Interviewer: The starting design is a 116-residue nanobody against 2-amino-4-hydroxy-6-hydroxymethyldihydropteridine diphosphokinase from Prevotellaceae.

Target: MMHSVIISLASNHDAKQNLNEARRCLAQIFSNVKYSNELLTDPINAKRKDKYLNQLAQFESAFDAEQINSRLKAVEQQIGRTDEDRQQGIVRIDLDLLQHDEQRYHLKDWERPYVQKLLPEL

Starting nanobody: EVQLVESGGGQVETGGSLRLSCQASGSISSITFVAWFRQRPGKEREFVATIIFFFNYITYGSSVKGRFTISRDNAKSTVYLQMNSLKPEDTAVYYCYAETLTGYSWGQGTQVTVSS

In silico complex, binder last:
């Protein structure tokens, strides 16, 4: 059974390069991934002033939400996430499952303007 | 296009072993990963194991971890599922599944029956 999936991609460090690499990795683990345009936003946390580059993606998958999350974590690890980056507020790549069929995740993200702006592009 | 053919199913007693094979043909260089799913009687298809070629990343469903091993032989374009310590609960039709950049393919399935 194929499930409808929506994820978000975000980066505040080498963002163009890291989003490009994330898309390359996602193509190795999901089929026919459709992407929104990229959108710059200001950080919600004032710890760093770096802007985030955000993007949404949609695809169909045979996997449940746990399996999709596991695959997203593998891509994040491949691109790089260190304790030092986390302490400095550096997000090389953040990949979040937003929706699996009718189930939504990260509910506060659904209220963010960038999500609402990019969703119709899918 | 990719075609998948499973083999190696059959009957085995509890505690026994079987090795399933999934041989791929067609546009096999486009395959990014292979997975095994199974459908137990009266249940929906459930995840068993996967091997992602790009990352050399392997994961298992919780009910089979430690008992089943997925592997591949690139020279034969074949992915294997070694099933050890089989239980009656492992009785199912086992399906091979592959994805490419643009699509996916299912095999027709192979029956595994584990008797007490």
């Amino acid at each position: 059974m194929m499930h409808s999936v929506i994820i978000s991609l975000a980066s505040n460090h080498d963002a163009k390069q890291n989003l490009n690499e994330a898309r390359r990795c996602l193509a190795q683990i999901f089929s026919n991934v459709k992407y929104s345009n990229e959108l710059l936003t200001d950080p919600i946390n004032a710890k760093r002033k770096d802007k985030y580059l955000n993007q949404l993606a949609q695809f169909e998958s045979a996997f449940d939400a746990e399996q999709i999350n596991s695959r997203l974590k593998a891509v994040e690890q491949q691109i790089g996430r260190t304790d030092e980056d986390r302490q400095q507020g550096i997000v090389r790549i953040d990949l979040d499952l937003l929706q699996h069929d009718e189930q939504r995740y990260h509910l506060k993200d659904w209220e963010r303007p960038y999500v609402q702006k990019l969703l119709p592009e899918l | 296009e990719v075609q998948l053919v499973e083999s190696g199913g059959g009957q085995v007693e509890t505690g026994g072993s079987l090795r399933l094979s999934c041989q791929a043909s067609g546009s096999i260089s486009s395959i990014t990963f292979v997975a095994w799913f199974r459908q137990r009687p009266g249940k929906e298809r459930e995840f068993v194991a996967t091997i992602i070629f790009f990352f050399n990343y392997i994961t298992y469903g919780s009910s089979v971890k430690g008992r089943f091993t997925i592997s591949r032989d690139n020279a034969k374009s074949t992915v294997y599922l070694q099933m050890n310590s089989l239980k009656p609960e492992d009785t199912a039709v086992y399906y091979c599944y592959a994805e490419t950049l643009t699509g996916y393919s299912w095999g027709q399935g192979t029956q595994v029956t584990v008797s007490s």

How does it sit on the target?

Designer: The structures and binding effects here are all predictions, not experimental findings. Numbering runs sequentially along each chain, without an antibody scheme.

The binder's F33, A35, F37 and F47 gather around target F63, in a loop. CDR2 lies against target helices, with binder F55 on a largely hydrophobic patch around target I29 and V75. CDR3 runs along target S31 and N32, making hydrogen bonds mostly through its backbone.

Interviewer: Binder Y104, in CDR3, rests against target M2. If Y104F were built, would it beat the starting design at binding?

Designer: Probably not; they are predicted to be even. Phenylalanine still meets target M2, so the hydroxyl seems dispensable. The starting design remains the parent, the best so far, from which each candidate is made.

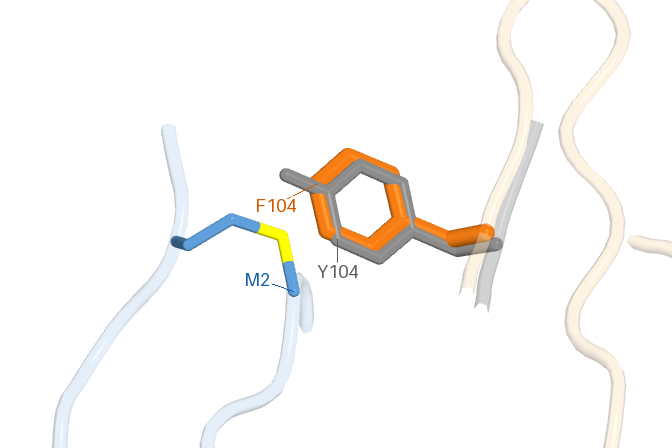
Y104F beside target M2, with the old side chain gray, the new one orange and target residues blue. In every panel, a dashed line is a polar contact in that particular model; a bond that most other predictions lack is treated as absent in the text.

Interviewer: In CDR2, Y57 hydrogen-bonds to target S70 and touches target A74. With Y57F, does the binder become less sticky?

Designer: No, it is modelled as equally sticky, and the parent stays. The ring keeps target A74 but loses the hydrogen bond. A new one between binder T59 and target Q67 may compensate.

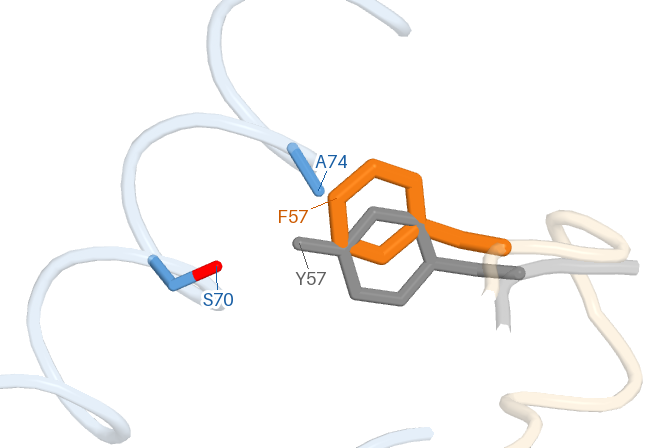
Y57F with target S70 and A74.

Interviewer: The backbone of CDR3's T102 hydrogen-bonds to target N32. If T102G were the only difference, would binding remain the same?

Designer: No, it is predicted to decrease, so threonine stays. The candidate has no reliable pose to inspect. Glycine may make the loop too flexible to hold its backbone against the target.

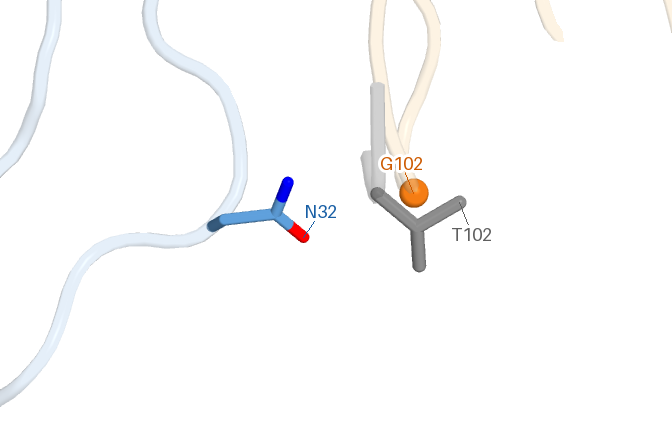
T102G with target N32.

Interviewer: Binder F55 covers target C25, I29, V75 and Q78. Where does F55L belong: stronger binder, weaker binder or no change?

Designer: Weaker binder, by prediction, and it is dropped. Leucine retains only target Q78. In this parent, the smaller side chain apparently fails to reach the hydrophobic part of the patch.

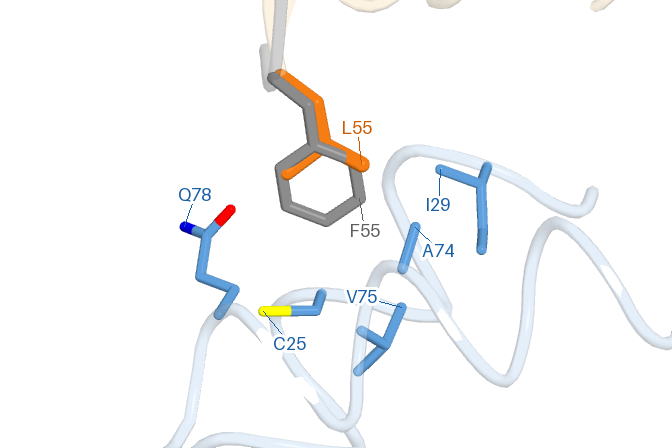
F55L with target C25, I29, A74, V75 and Q78.

Interviewer: In CDR3, T100 makes a backbone hydrogen bond to target S31. Say whether T100N raises binding.

Designer: It does in the prediction, and this candidate becomes the parent. Asparagine makes the same backbone bond, so the contacts don't explain the gain. It may suit the loop's shape better than beta-branched threonine.

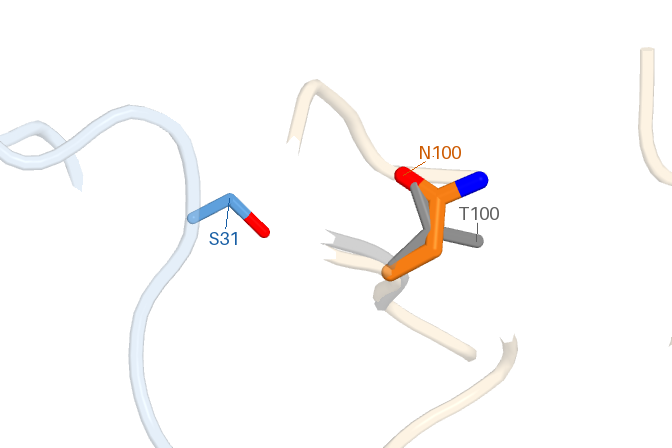
T100N with target S31.

Interviewer: Y97, at the base of CDR3, leans on target A62. Does Y97R reduce affinity?

Designer: Yes, predicted affinity falls sharply, and tyrosine stays. The candidate cannot be placed with confidence. A likely cause is that a flexible, charged side chain replaces a ring beside a nonpolar surface, where burying charge is costly.

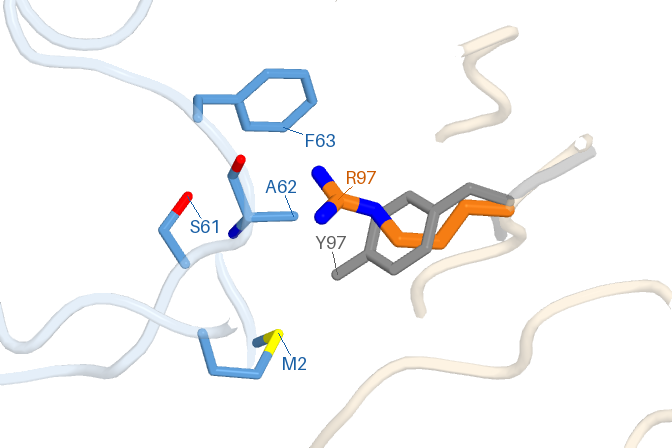
Y97R laid onto the parent's pose, with target M2, S61, A62 and F63.

Interviewer: Binder F55 still touches target C25, I29, V75 and Q78. Would an F55T candidate outbind the parent?

Designer: Probably not; it is predicted to fall far short and is discarded. No dependable pose emerges. Threonine is short and partly polar, so it presumably cannot cover this patch.

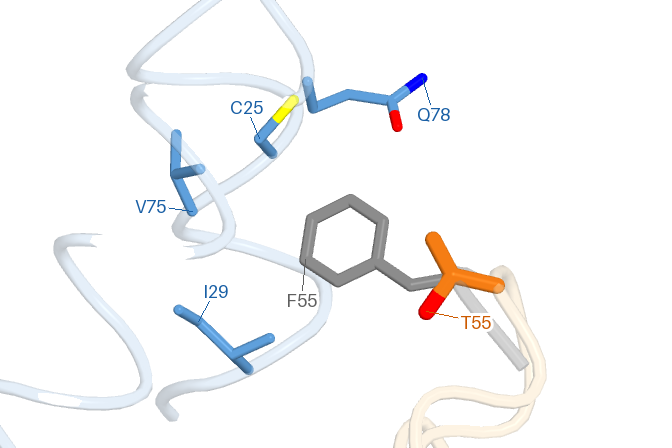
F55T laid onto the parent's pose, with target C25, I29, V75 and Q78.

Interviewer: In CDR1, F33 sits against target I29 and F63. Does F33V make the binder less sticky?

Designer: No, it is predicted to be stickier, and the change joins T100N in the parent. Valine keeps target I29 but gives up target F63, and binder T32 loses its hydrogen bond to target Q28. Meanwhile, binder Y97 reaches target F63 and binder W106 reaches target A62. Removing bulk may let those neighbours settle closer.

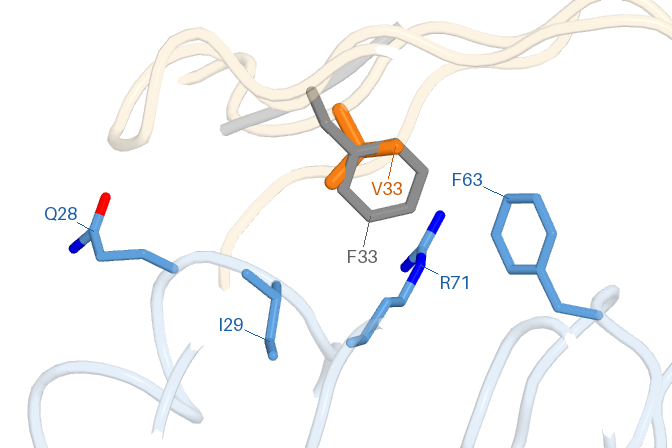
F33V with target Q28, I29, F63 and R71.

Interviewer: Next door, binder T32 still touches target Q28. With T32S alone, would binding stay the same?

Designer: Yes, it is expected to, so the parent stands. Serine keeps that contact and restores the hydrogen bond to the backbone of target Q28, while binder F55 loses target C25. The two effects may cancel.

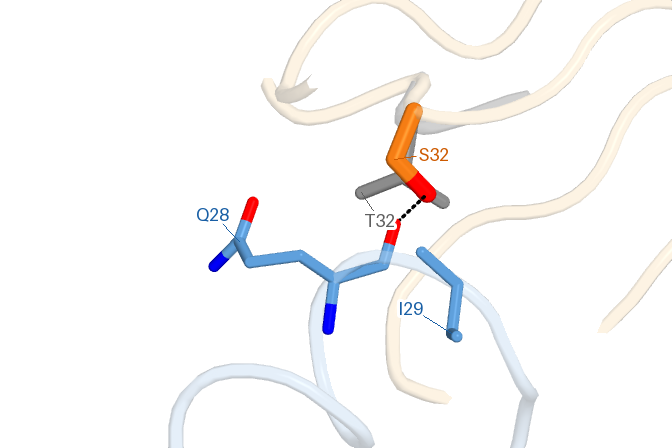
T32S with target Q28 and I29.

Interviewer: CDR2's I52 lies against target I29 and R71. Is I52N stronger, weaker or unchanged?

Designer: Much weaker, as computed, so isoleucine stays. Asparagine only grazes target Q28, I29 and R71. Binder T32 regains its hydrogen bond to target Q28, but that apparently cannot repay the loss of nonpolar packing.

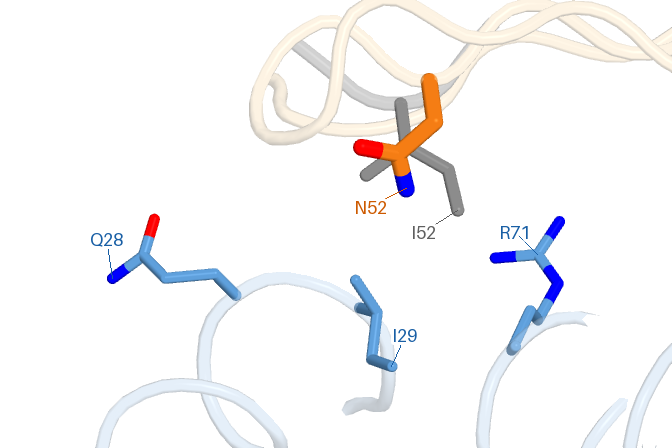
I52N with target Q28, I29 and R71.

Interviewer: F54, also in CDR2, contacts target C25 and Q28. Does F54Y raise binding?

Designer: It doesn't; predicted binding is flat, and the parent is kept. Tyrosine holds on to target Q28 and trades the contact with target C25 for a hydrogen bond to target R24. Such a bond may earn little where water competes for it.

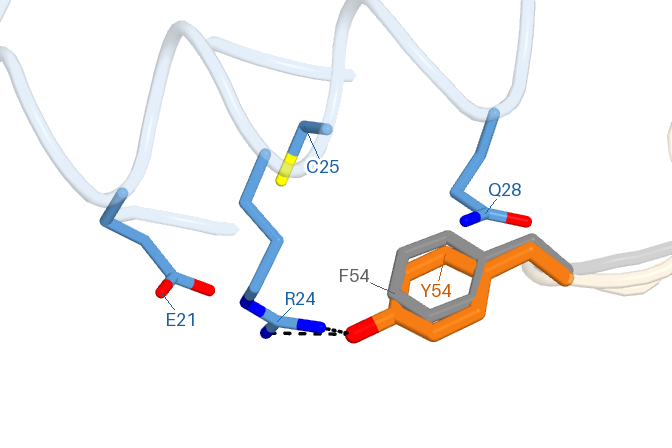
F54Y with target E21, R24, C25 and Q28.

Interviewer: Binder Y57 hydrogen-bonds to the backbone of target S70 and rests on target A74. Does Y57Q reduce affinity?

Designer: No, computed affinity rises, giving a new parent. Glutamine hardly reaches either residue, but contacts shift elsewhere. Binder F54 gains target I29, binder F55 gains target A74 while losing target C25, and binder Y104 hydrogen-bonds to target E60. Since Y57F made no difference earlier, the benefit may come from removing the ring and letting the binder reseat.

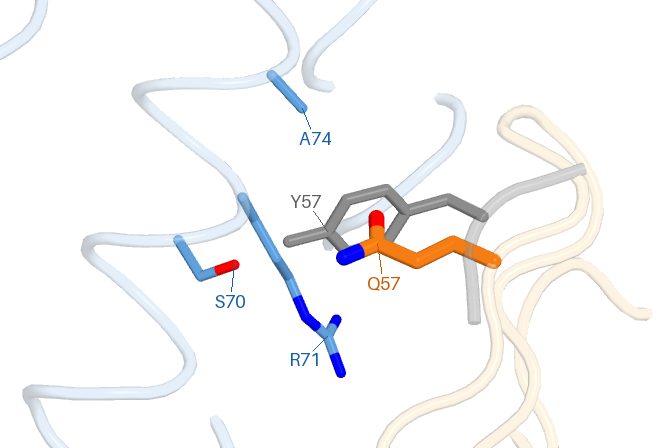
Y57Q with target S70, R71 and A74.

Interviewer: CDR1's A35 touches target F63. If A35F were built, would it beat the parent?

Designer: Probably not; predicted binding is far worse, and alanine stays. There is no trustworthy pose. My inference is that the space around target F63 is already full, leaving no room for another ring.

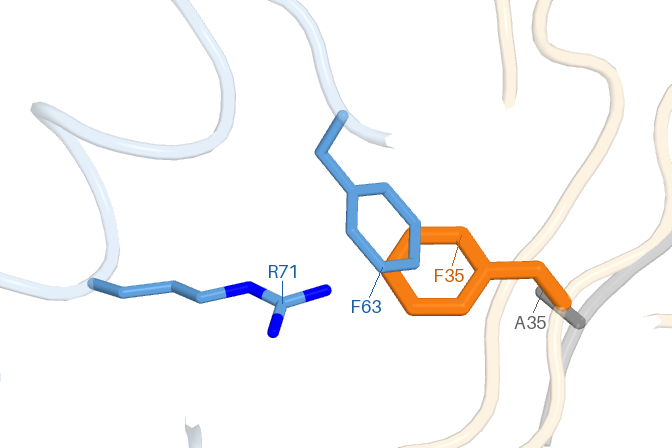
A35F laid onto the parent's pose, with target F63 and R71.

Interviewer: Binder Y104 now bonds to target E60 as well as touching target M2. Does Y104F make this parent less sticky?

Designer: No, it is modelled as equally sticky and isn't adopted. Phenylalanine contacts target M2, S31 and E60, while binder W106 loses target M2. Even with a partner for the hydroxyl, the ring seems sufficient.

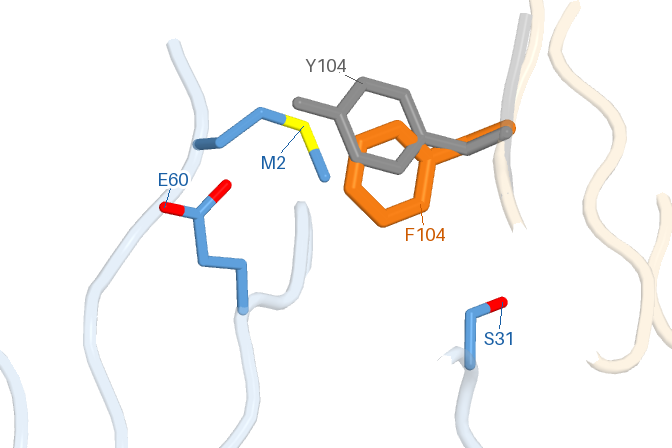
Y104F with target M2, S31 and E60.

Interviewer: Binder F55 now lies on target I29, A74, V75 and Q78. If F55L were the only difference from this parent, would binding remain the same?

Designer: Yes, it is predicted to stay about level, and the parent keeps phenylalanine. Leucine here reaches target I29, R71 and A74, whereas earlier it held only target Q78. The intervening changes may position CDR2 so that a smaller hydrophobic residue suffices.

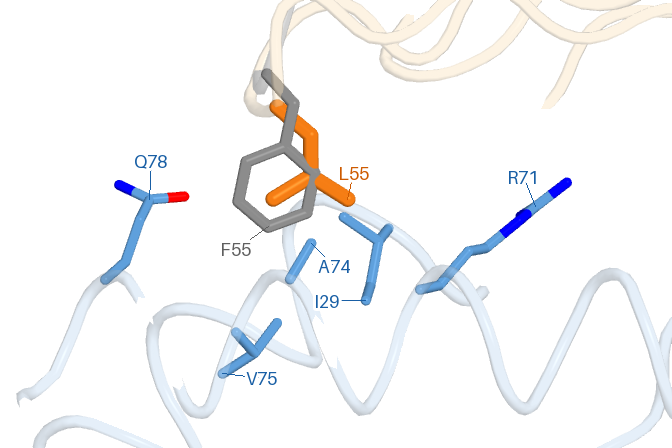
F55L with target I29, R71, A74, V75 and Q78.

Interviewer: CDR2's T50 currently touches target F63. How would you sort T50D: stronger, weaker or no change?

Designer: No change in predicted binding, so threonine stays. Aspartate forms a salt bridge with target R71. However, binder A35 loses target F63, binder I52 loses target I29, and binder E99 loses a hydrogen bond to target S31. Those losses, plus the cost of stripping water from a charge, may offset the bridge.

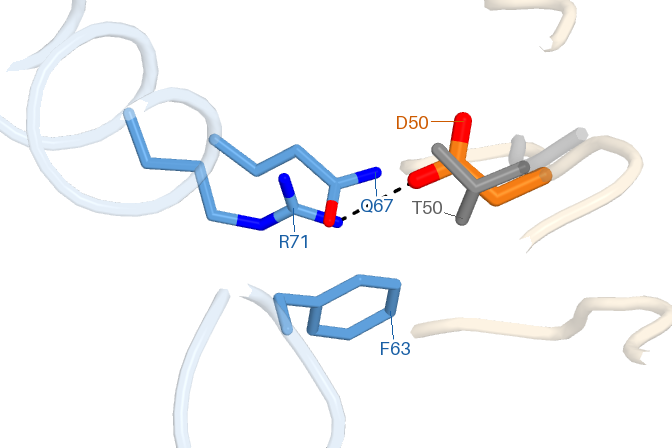
T50D with target F63, Q67 and R71.

Interviewer: In CDR3, L101 touches target A27 and hydrogen-bonds backbone to backbone with target N32. Say whether L101P raises binding.

Designer: It does, according to the prediction, and the change is carried forward. Proline keeps both interactions, so contacts alone don't account for the gain. Its ring restricts the backbone and may hold the loop in its binding shape.

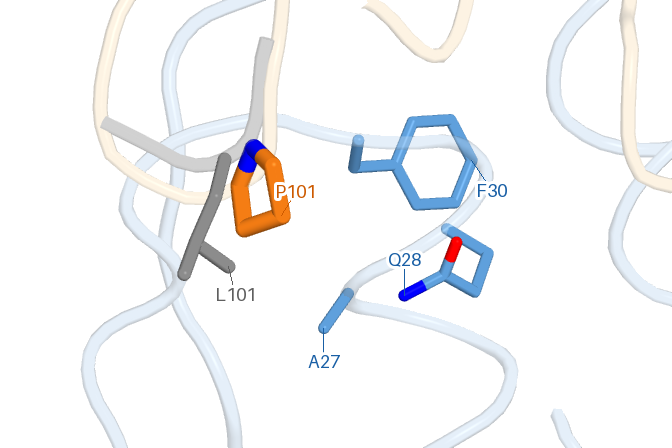
L101P with target A27, Q28 and F30.

Interviewer: Binder T102 now only brushes target N32. Does T102Y reduce affinity?

Designer: No, computed affinity seems steady, and the parent stands. Tyrosine makes equally little contact with target N32. Side-chain packing seems unimportant here, which fits the idea that glycine's earlier penalty comes from flexibility.

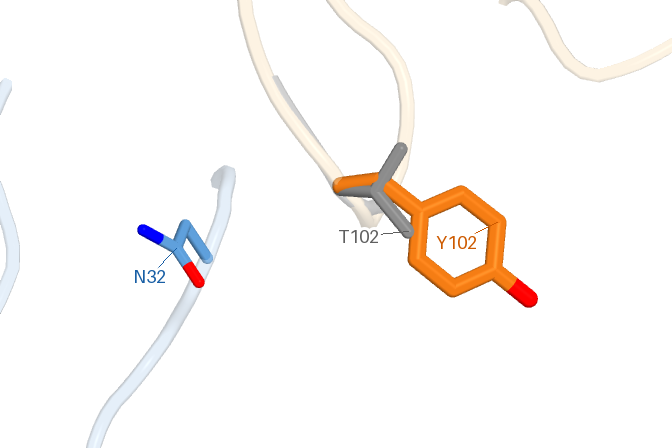
T102Y with target N32.

Interviewer: Which design comes out best overall?

Designer: The one carrying F33V, Y57Q, T100N and L101P. It is predicted to bind far better than the start, with a confidently modelled interface.

Its sequence is: EVQLVESGGGQVETGGSLRLSCQASGSISSITVVAWFRQRPGKEREFVATIIFFFNQITYGSSVKGRFTISRDNAKSTVYLQMNSLKPEDTAVYYCYAENPTGYSWGQGTQVTVSS

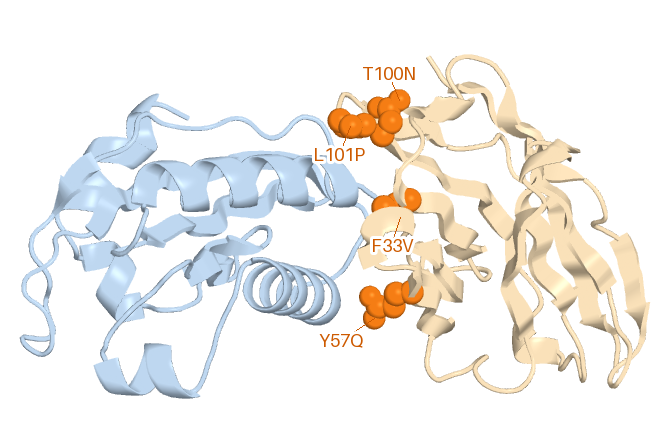
The whole final complex, with the target pale blue, the binder pale orange and side chains that differ from the start as orange spheres.

Interviewer: So what does this target want from a binder?

Designer: The predictions favor a snug, uncrowded hydrophobic surface around target A62 and F63. Binder F37, F47, Y97 and W106 supply rings there, while binder positions 33 and 35 do better with valine and alanine than with phenylalanine. Nearby, either tyrosine or phenylalanine at binder 104 covers target M2.

Against the target helices, they favor nonpolar packing from CDR2: isoleucine at 52, either of those aromatics at 54, and a sizeable hydrophobic residue at 55, where phenylalanine is more dependable than leucine. Glutamine is preferred to tyrosine at binder 57.

Along target S31 and N32, they favor a CDR3 that presents its backbone for hydrogen bonding, with asparagine at 100 and proline at 101.

In the binder, they argue against small polar residues at 52 or 55, arginine at 97, a bulky ring at 35 and glycine at 102. An added hydrogen bond or salt bridge brings no predicted gain in the candidates that give up packing to make it.